User: The target is a bacterial PTS EIIA type-2 domain-containing protein: MLLSSVLSPTSILLPIKSEERDSVIRELLEVMQFDSEEISREKIYSAILEREAVSSTGIGEGVAIPHAKCDIQEEMVIAFGITEKPVDFHAMDGKPVRIVFLLLSRKNAAGPHIRMLANIARLMRNDRFAKKILLCKTRGEVLHLITEEESEETK
The starting nanobody is: QVQLQESGGGLVQAGGSLRLSCAASGRGAHLAVMGWFRQAPGKEREFVTAINWSGSSTNYADSVKGRFTISRDNAKNTAYLQMNSLKPEDTAVYYCAGSLFDYPLTEENVQYWGQGTQVTVSS

The two are predicted to dock like this:
């Protein structure tokens, strides 16, 4: 499953205006589109923070991937953003974060959840690609770069 | 890109000991979990052990509990596997594995693999 096939333009924030980790997560959650008849966005927010408290999802080199499995109808929903200012996610390399993906998955989608986390991490560890993403000014540029990078990898 | 390099493999008599090292290098070599898998000839690769960043969580396959000890030195981005009381059944290629996420280590959540080092235990 490709990141470009799951990420919707309406769930891309340029910029994320929040300056603190928990507020960044909330700001991203507010733009995500999903059907949830049995769970409130506040419960989802709490689940994401509980996961973050176990261990930071700041994977290093300015990237964080806050995530949770929750009672949503979709198999997976993703939001993406670039923060206006560097944000402390307590990343293991001690570096602040500017690139943030928020990933939500249905509870019975553990395999796809892990694979998407790995895919995002792999894409972002390409230093050249990560630098290009930081220069994007529009949602279309973000999606184009992600689509092109994933297309290059499948060749 | 993170690279994992194993060292310390070799030939040892049953009952002996070996210590494997895995050095993580490159941009982003701060791995949340490091561990080891092994593959014996004609068998599937299997989990051996893993350790998280702080060392607060360690896991061992039942077949190695009490004989193998994993540790890590975060200043050197290196994990160590002390293998004691080795048996011929421990003969395998040992692969270092690394993950960016603090989850139980499975093949699904490994982002980085080493090239492997041969461990041979003679009877």
């Amino acid at each position: 499953m490709l990141l470009s096939s799951v990420l919707s333009p309406t769930s891309i924030l340029l910029p994320i205006k929040s300056e603190e980790r928990d507020s960044v997560i909330r700001e991203l959650l507010e733009v995500m589109q999903f059907d949830s008849e049995e769970i409130s966005r506040e419960k989802i927010y709490s689940a994401i923070l509980e996961r973050e408290a176990v261990s930071s999802t700041g994977i290093g080199e300015g990237v964080a991937i806050p995530h949770a499995k929750c009672d949503i109808q979709e198999e997976m929903v993703i939001a993406f953003g670039i923060t206006e200012k560097p944000v402390d996610f307590h990343a293991m390399d001690g570096k602040p974060v500017r690139i943030v993906f928020l990933l939500l998955s249905r509870k019975n989608a553990a395999g796809p959840h892990i694979r998407m986390l790995a895919n995002i991490a792999r894409l972002m560890r390409n230093d050249r690609f990560a630098k290009k993403i930081l220069l994007c000014k529009t949602r279309g540029e973000v999606l184009h770069l992600i689509t092109e990078e994933e297309s290059e990898e499948t060749k | 890109q993170v690279q994992l390099q194993e060292s310390g493999g070799g030939l040892v008599q049953a009952g002996g000991s070996l210590r494997l090292s895995c050095a993580a290098s490159g941009r982003g070599a701060h791995l949340a979990v490091m561990g080891w898998f092994r593959q014996a000839p004609g068998k599937e690769r299997e989990f051996v052990t893993a350790i998280n960043w702080s060392g607060s969580s360690t896991n061992y396959a039942d077949s190695v509990k009490g004989r193998f000890t994993i540790s890590r030195d975060n200043a050197k981005n290196t994990a160590y596997l002390q293998m004691n009381s080795l048996k011929p059944e421990d003969t395998a290629v040992y692969y270092c594995a690394g993950s960016l996420f603090d989850y139980p280590l499975t093949e699904e959540n490994v982002q980085y693999w080493g090239q492997g080092t041969q461990v041979t235990v003679s009877s």
What is the site like?

Expert: It combines helices and loops, with hydrophobic target residues such as I59 and L117 alongside charged E61, R125 and D127. Numbering runs sequentially along each chain, not by an antibody scheme. All structures and binding effects here are computed predictions, not laboratory measurements.

User: Is the G28F variant a stronger binder than the start?

Expert: Yes, predicted stronger. In CDR1, glycine offers only a backbone hydrogen bond to target R125. Phenylalanine packs against I59, G60, E61, M124 and R125, probably filling unused space. This becomes the template, the best design so far.

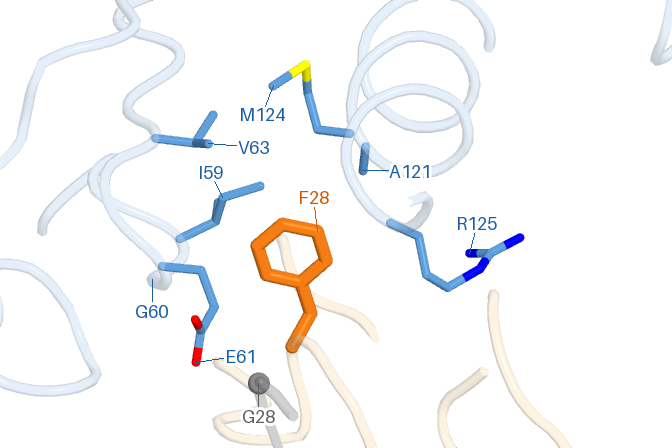
G28F, old residue gray and new orange, among blue target residues including I59, E61 and R125. Dashes in these pictures mark polar contacts in a single prediction; some don't hold up in repeat predictions, and the text doesn't count them.

User: What verdict would you give E108T?

Expert: Neutral; predicted binding is flat. Neither side chain at this CDR3 position holds a steady target contact, and the template stays.

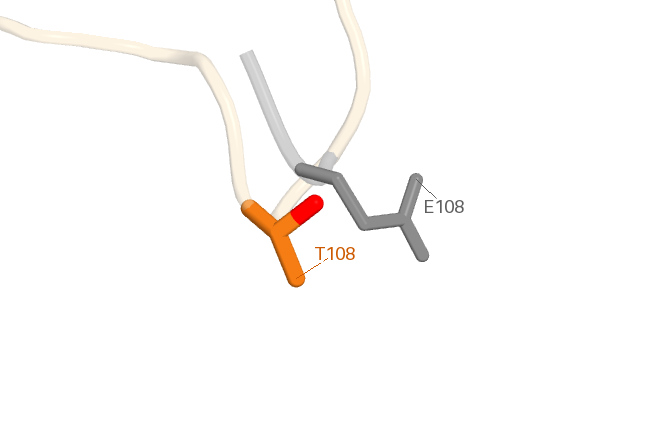
E108T, with no target residue close enough to draw.

User: Is binding enhanced by W53Y?

Expert: No, essentially unaltered in the model. Either aromatic ring in CDR2 rests on target M92, apparently doing the same job. W53 stays.

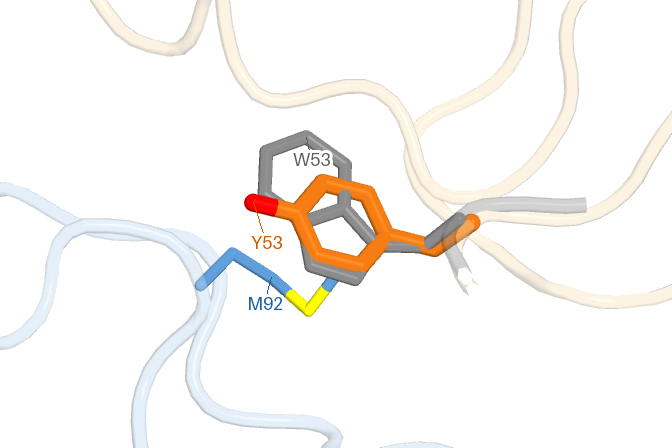
W53Y beside target M92.

User: Will D102N let the binder engage more strongly?

Expert: No, less strongly, by prediction. Both CDR3 residues lie against target S55, so the contacts don't explain the loss. D102 is kept.

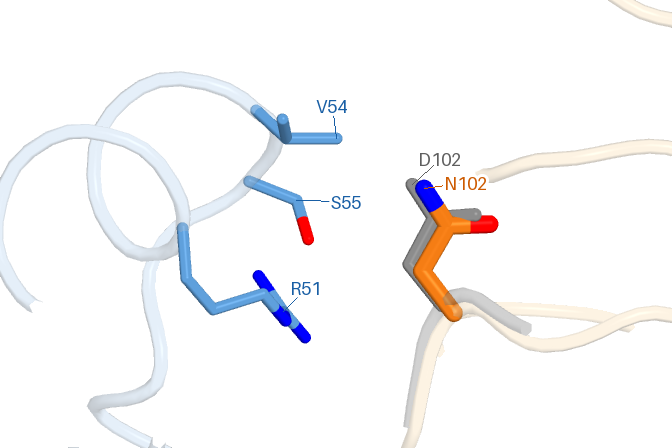
D102N near target R51, V54 and S55.

User: Is R27A with H30Y an improvement or a regression?

Expert: A large predicted regression. In CDR1, R27 forms salt bridges with target E61 and D127 and hydrogen bonds to the M124 and R125 backbone; alanine merely touches E61. Y30 keeps histidine's packing on target M92 and D93, so losing arginine is the likelier cause.

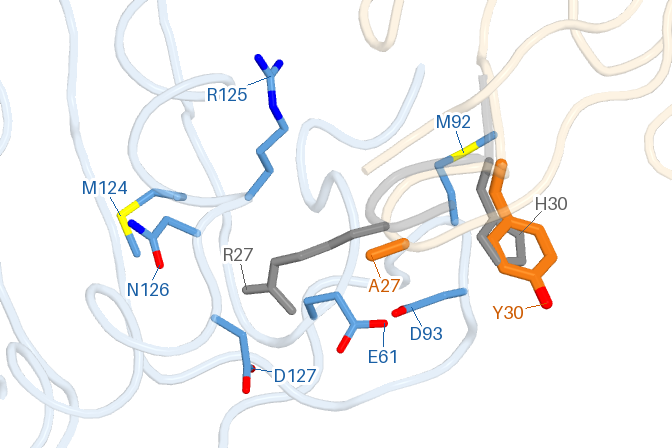
R27A and H30Y with target E61, M92, D93 and D127.

User: Does combining R27N, L100R and F101I make a stronger binder?

Expert: No, predicted far weaker, with no reliable placement. In the template, CDR3's L100 covers target I59, and F101 nestles against I59, I65, L117 and A121. Adding charge and removing a ring may spoil this hydrophobic fit, but R27's salt bridges are also forfeited.

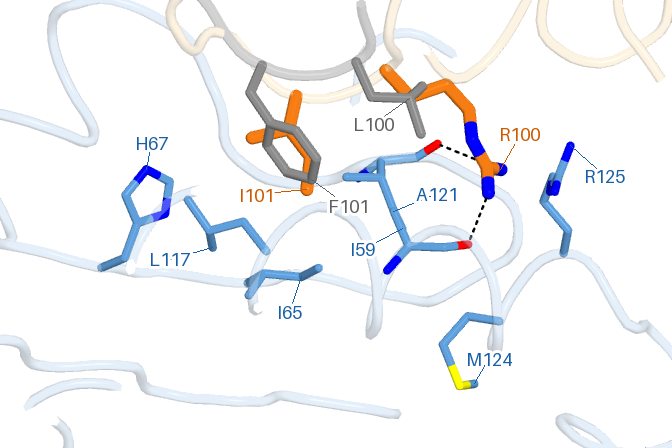
F101I and L100R with target I59, I65 and L117.

User: What is the verdict on F28Y, L100A and N109H together?

Expert: Unfavourable; predicted binding drops sharply, and the pose is uncertain. The substitutions add a hydroxyl and shorten a leucine where both residues meet target I59, and alter CDR3's contact with I114. Their effects can't be separated.

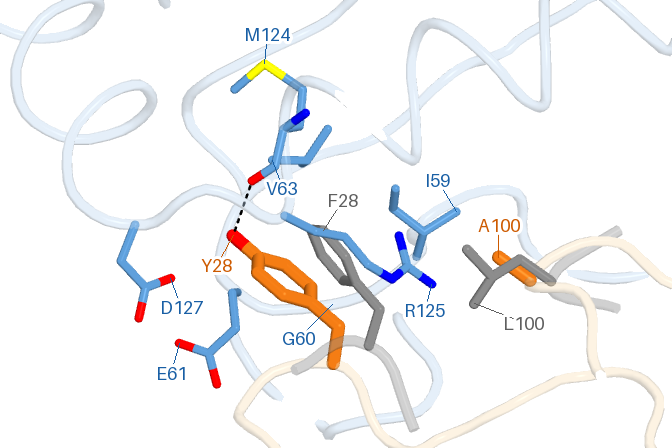
F28Y and L100A near target I59, E61 and M124.

User: Is binding enhanced by A32I plus Y103K?

Expert: No, greatly diminished in the model, which finds no dependable arrangement. CDR1's A32 only grazes target M92, while CDR3's Y103 hydrogen-bonds to H67 and H113. Flexible lysine may replace that ring poorly, or isoleucine may crowd its surroundings.

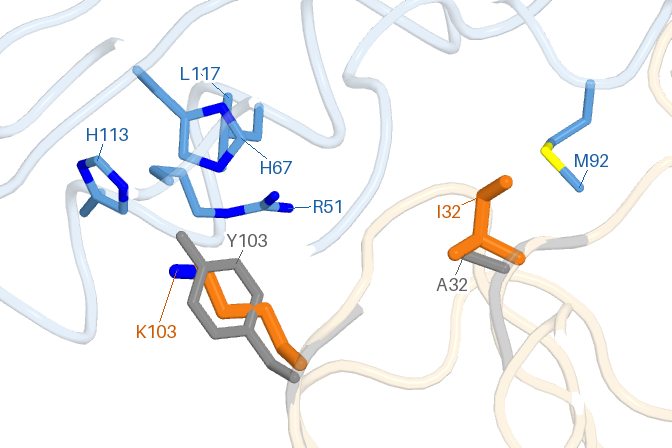
Y103K and A32I with target H67, M92 and H113.

User: Will N109L make the binder engage more strongly?

Expert: No, less strongly, the model predicts. Both residues pack against target I114, and binder Y103 even gains packing, so the loss has no evident explanation. The template still carries only G28F.

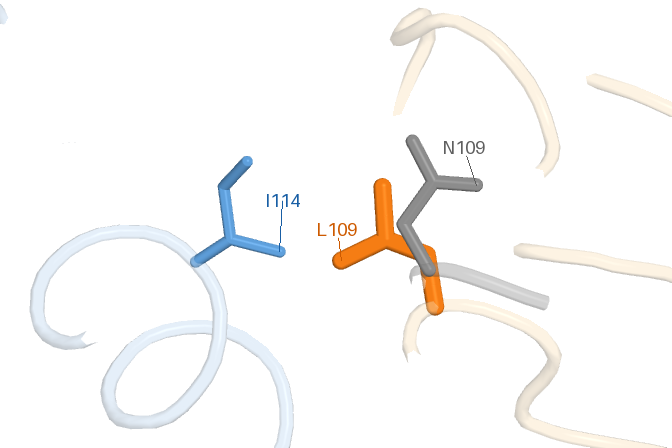
N109L beside target I114.

User: Are A32V, F101G and Y112F together an improvement or a regression?

Expert: A large computed regression. V32 packs against target M92, but glycine gives up F101's hydrophobic contacts, and CDR3's F112 loses tyrosine's faint touch on target R125. The binder shifts, breaking R27's salt bridge to target E61, plausibly because F101 anchors the pose.

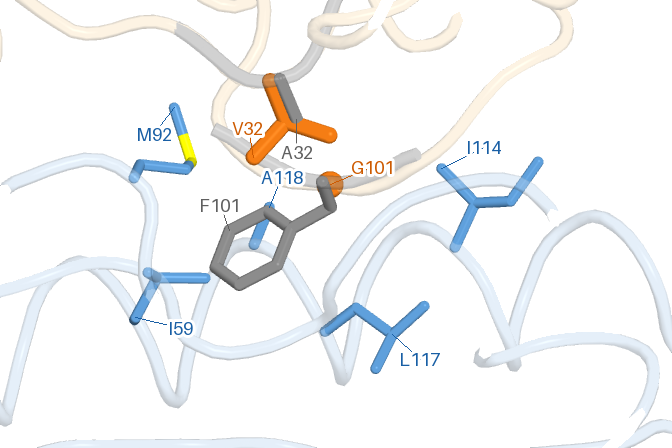
F101G and A32V near target I59, M92 and L117, with the old binder overlaid on the new pose.

User: Is the F28I, H30G, Y103N variant a stronger binder?

Expert: No, predicted far weaker. The binder moves: I28 has no steady partner, G30 leaves target M92 and D93, and N103 trades hydrogen bonds to H67 and H113 for S55 and the S56 backbone. Losing these rings together probably undermines the fit.

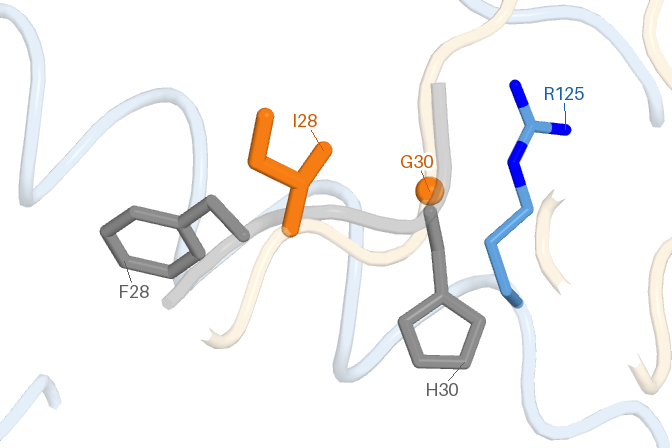
F28I and H30G near target R125, with the old binder overlaid on the new pose.

User: What verdict would you give Q111L with Y112Q?

Expert: Favourable; predicted binding goes up. In CDR3, Q111 rests on target A118, whereas leucine packs against A121, R122 and R125 and hydrogen-bonds to R125 through its backbone. Q112 turns a glancing R125 contact into a hydrogen bond. The pair plausibly suits arginine's nonpolar stem and polar tip, and both join the template.

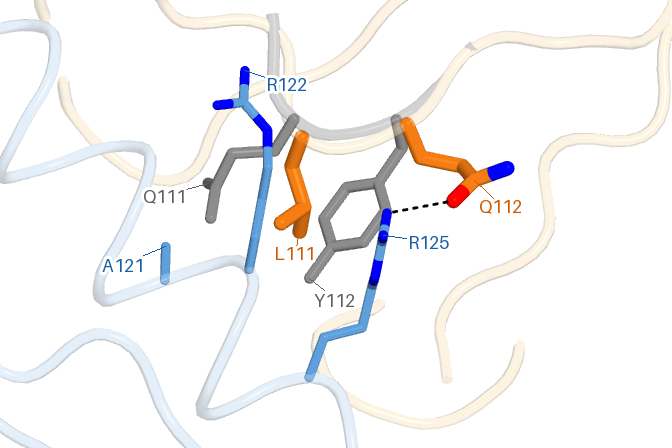
Q111L and Y112Q near target A121, R122 and R125, with the old binder overlaid on the new pose.

User: Is binding enhanced by R27A plus F28L?

Expert: No, predicted binding is greatly diminished. R27's salt bridges vanish, and in a shifted pose L28 leaves the target's I59 loop for the helix around A121. The original pair probably holds CDR1 in place.

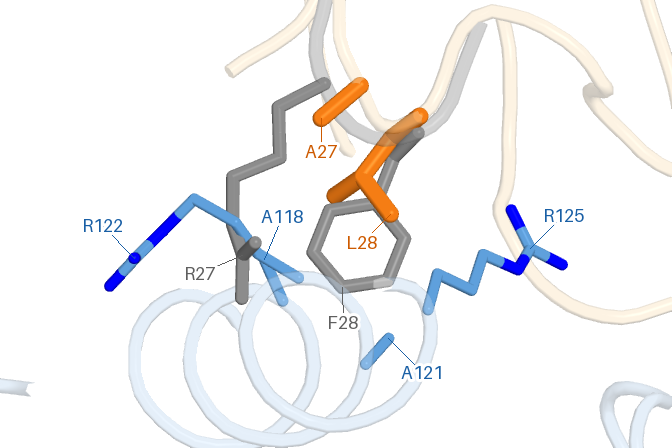
F28L and R27A near target A118, A121, R122 and R125, with the old binder overlaid on the new pose.

User: Will D102H with Q112Y engage the target more strongly?

Expert: No, much less strongly in the model. Position 102 stays in marginal contact with target S55. Y112 replaces the hydrogen bond to target R125 with packing, while binder L111 loses its packing there. Either substitution could be responsible.

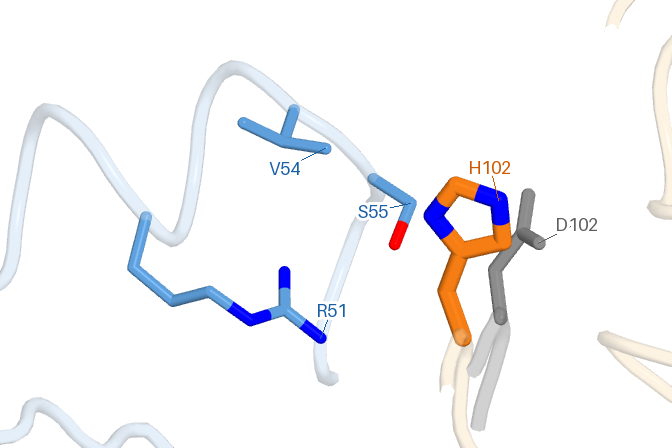
D102H near target R51, V54 and S55.

User: Is combining F101K, E107I and L111M an improvement or a regression?

Expert: A large predicted regression, without a trustworthy pose. Lysine in F101's hydrophobic patch is a likely cause. However, L111's helix packing may also suffer, and CDR3's E107, which brushes target R122, loses its charge.

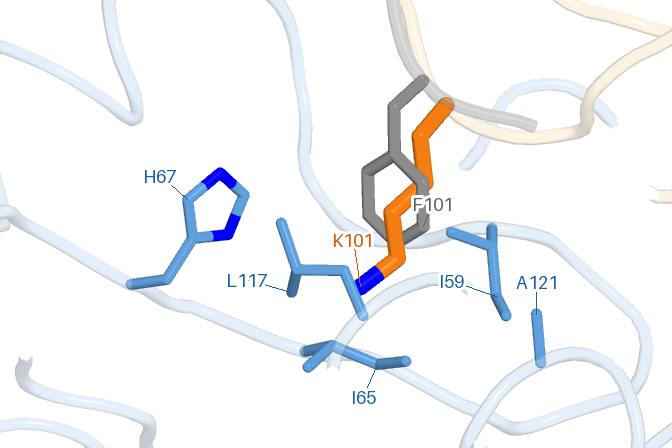
F101K near target I59, I65 and L117, with the variant overlaid on the earlier pose.

User: Is the Y103H, L111I variant a stronger binder?

Expert: No, predicted weaker. Histidine keeps the hydrogen bond to target H67 but loses the one to R51. Isoleucine keeps packing on A121 but not R122 or R125. Reach and branching may both matter.

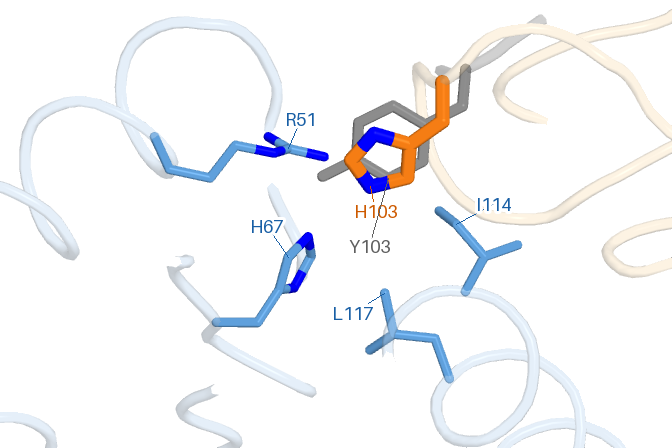
Y103H with target R51, H67 and I114.

User: What is the verdict on F28S with E108D?

Expert: Unfavourable; predicted binding falls steeply. Aspartate preserves the salt bridge that E108 makes with target R115 in this template. Serine only skims target I59 and E61, so the missing ring is the likelier cause.

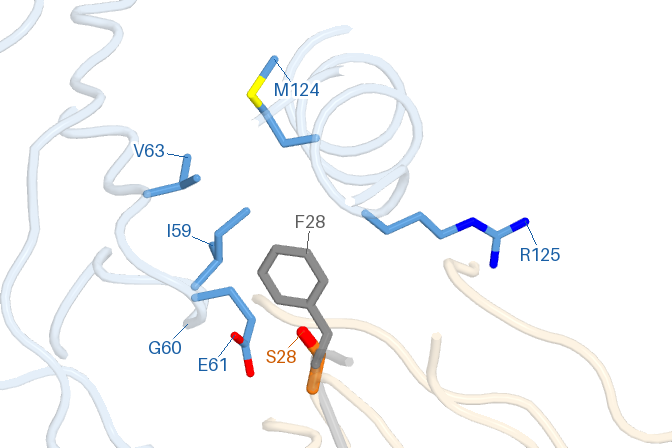
F28S near target I59, E61 and M124.

User: Will D102N, E108T and N109L together engage the target more strongly?

Expert: Yes, far more strongly by prediction, and all are carried forward. N102 still grazes target S55. T108 loses the R115 salt bridge but keeps its packing and backbone hydrogen bond to R122. L109 settles onto I114, which asparagine only brushes.

Singly, on the earlier template, these substitutions are neutral or harmful. Their combination, or the presence of L111 and Q112, may change their effect; the contacts don't explain so large a gain.

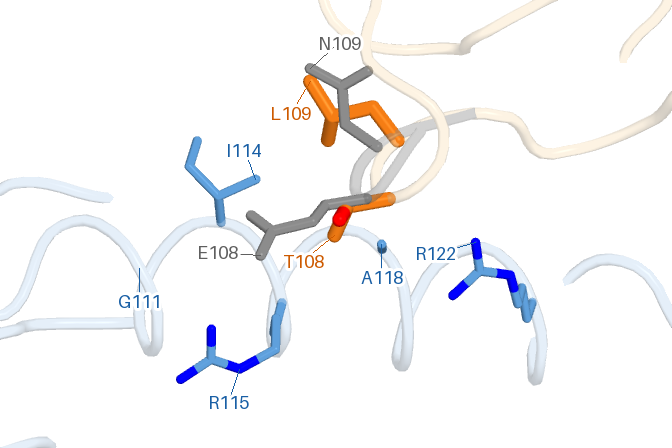
E108T and N109L with target I114, R115 and R122.

User: Which design is best overall?

Expert: The one carrying G28F, D102N, E108T, N109L, Q111L and Y112Q, predicted to bind far better than the start, with a confidently modelled interface: QVQLQESGGGLVQAGGSLRLSCAASGRFAHLAVMGWFRQAPGKEREFVTAINWSGSSTNYADSVKGRFTISRDNAKNTAYLQMNSLKPEDTAVYYCAGSLFNYPLTETLVLQWGQGTQVTVSS

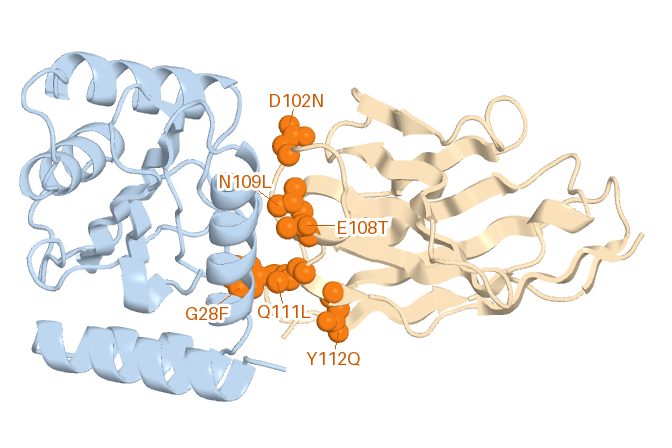
The final complex, target pale blue and binder pale orange, with changed side chains as orange spheres.

User: What does this target want from a binder?

Expert: In CDR1, the predictions favour arginine at 27 for target E61 and D127, and phenylalanine at 28 between the I59 loop and M124. H30 and either tryptophan or tyrosine at CDR2's position 53 cover target M92.

In CDR3, they favour hydrophobic L100 and F101 around target I59, Y103 bonding to R51 and H67, and L111 with Q112 around R125. N102, T108 and L109 are favoured only as a set, alongside that pair.

Avoid shrinking positions 27, 28 or 101, or putting positive charge at 100, 101 or 103, though these warnings come from variants with several substitutions.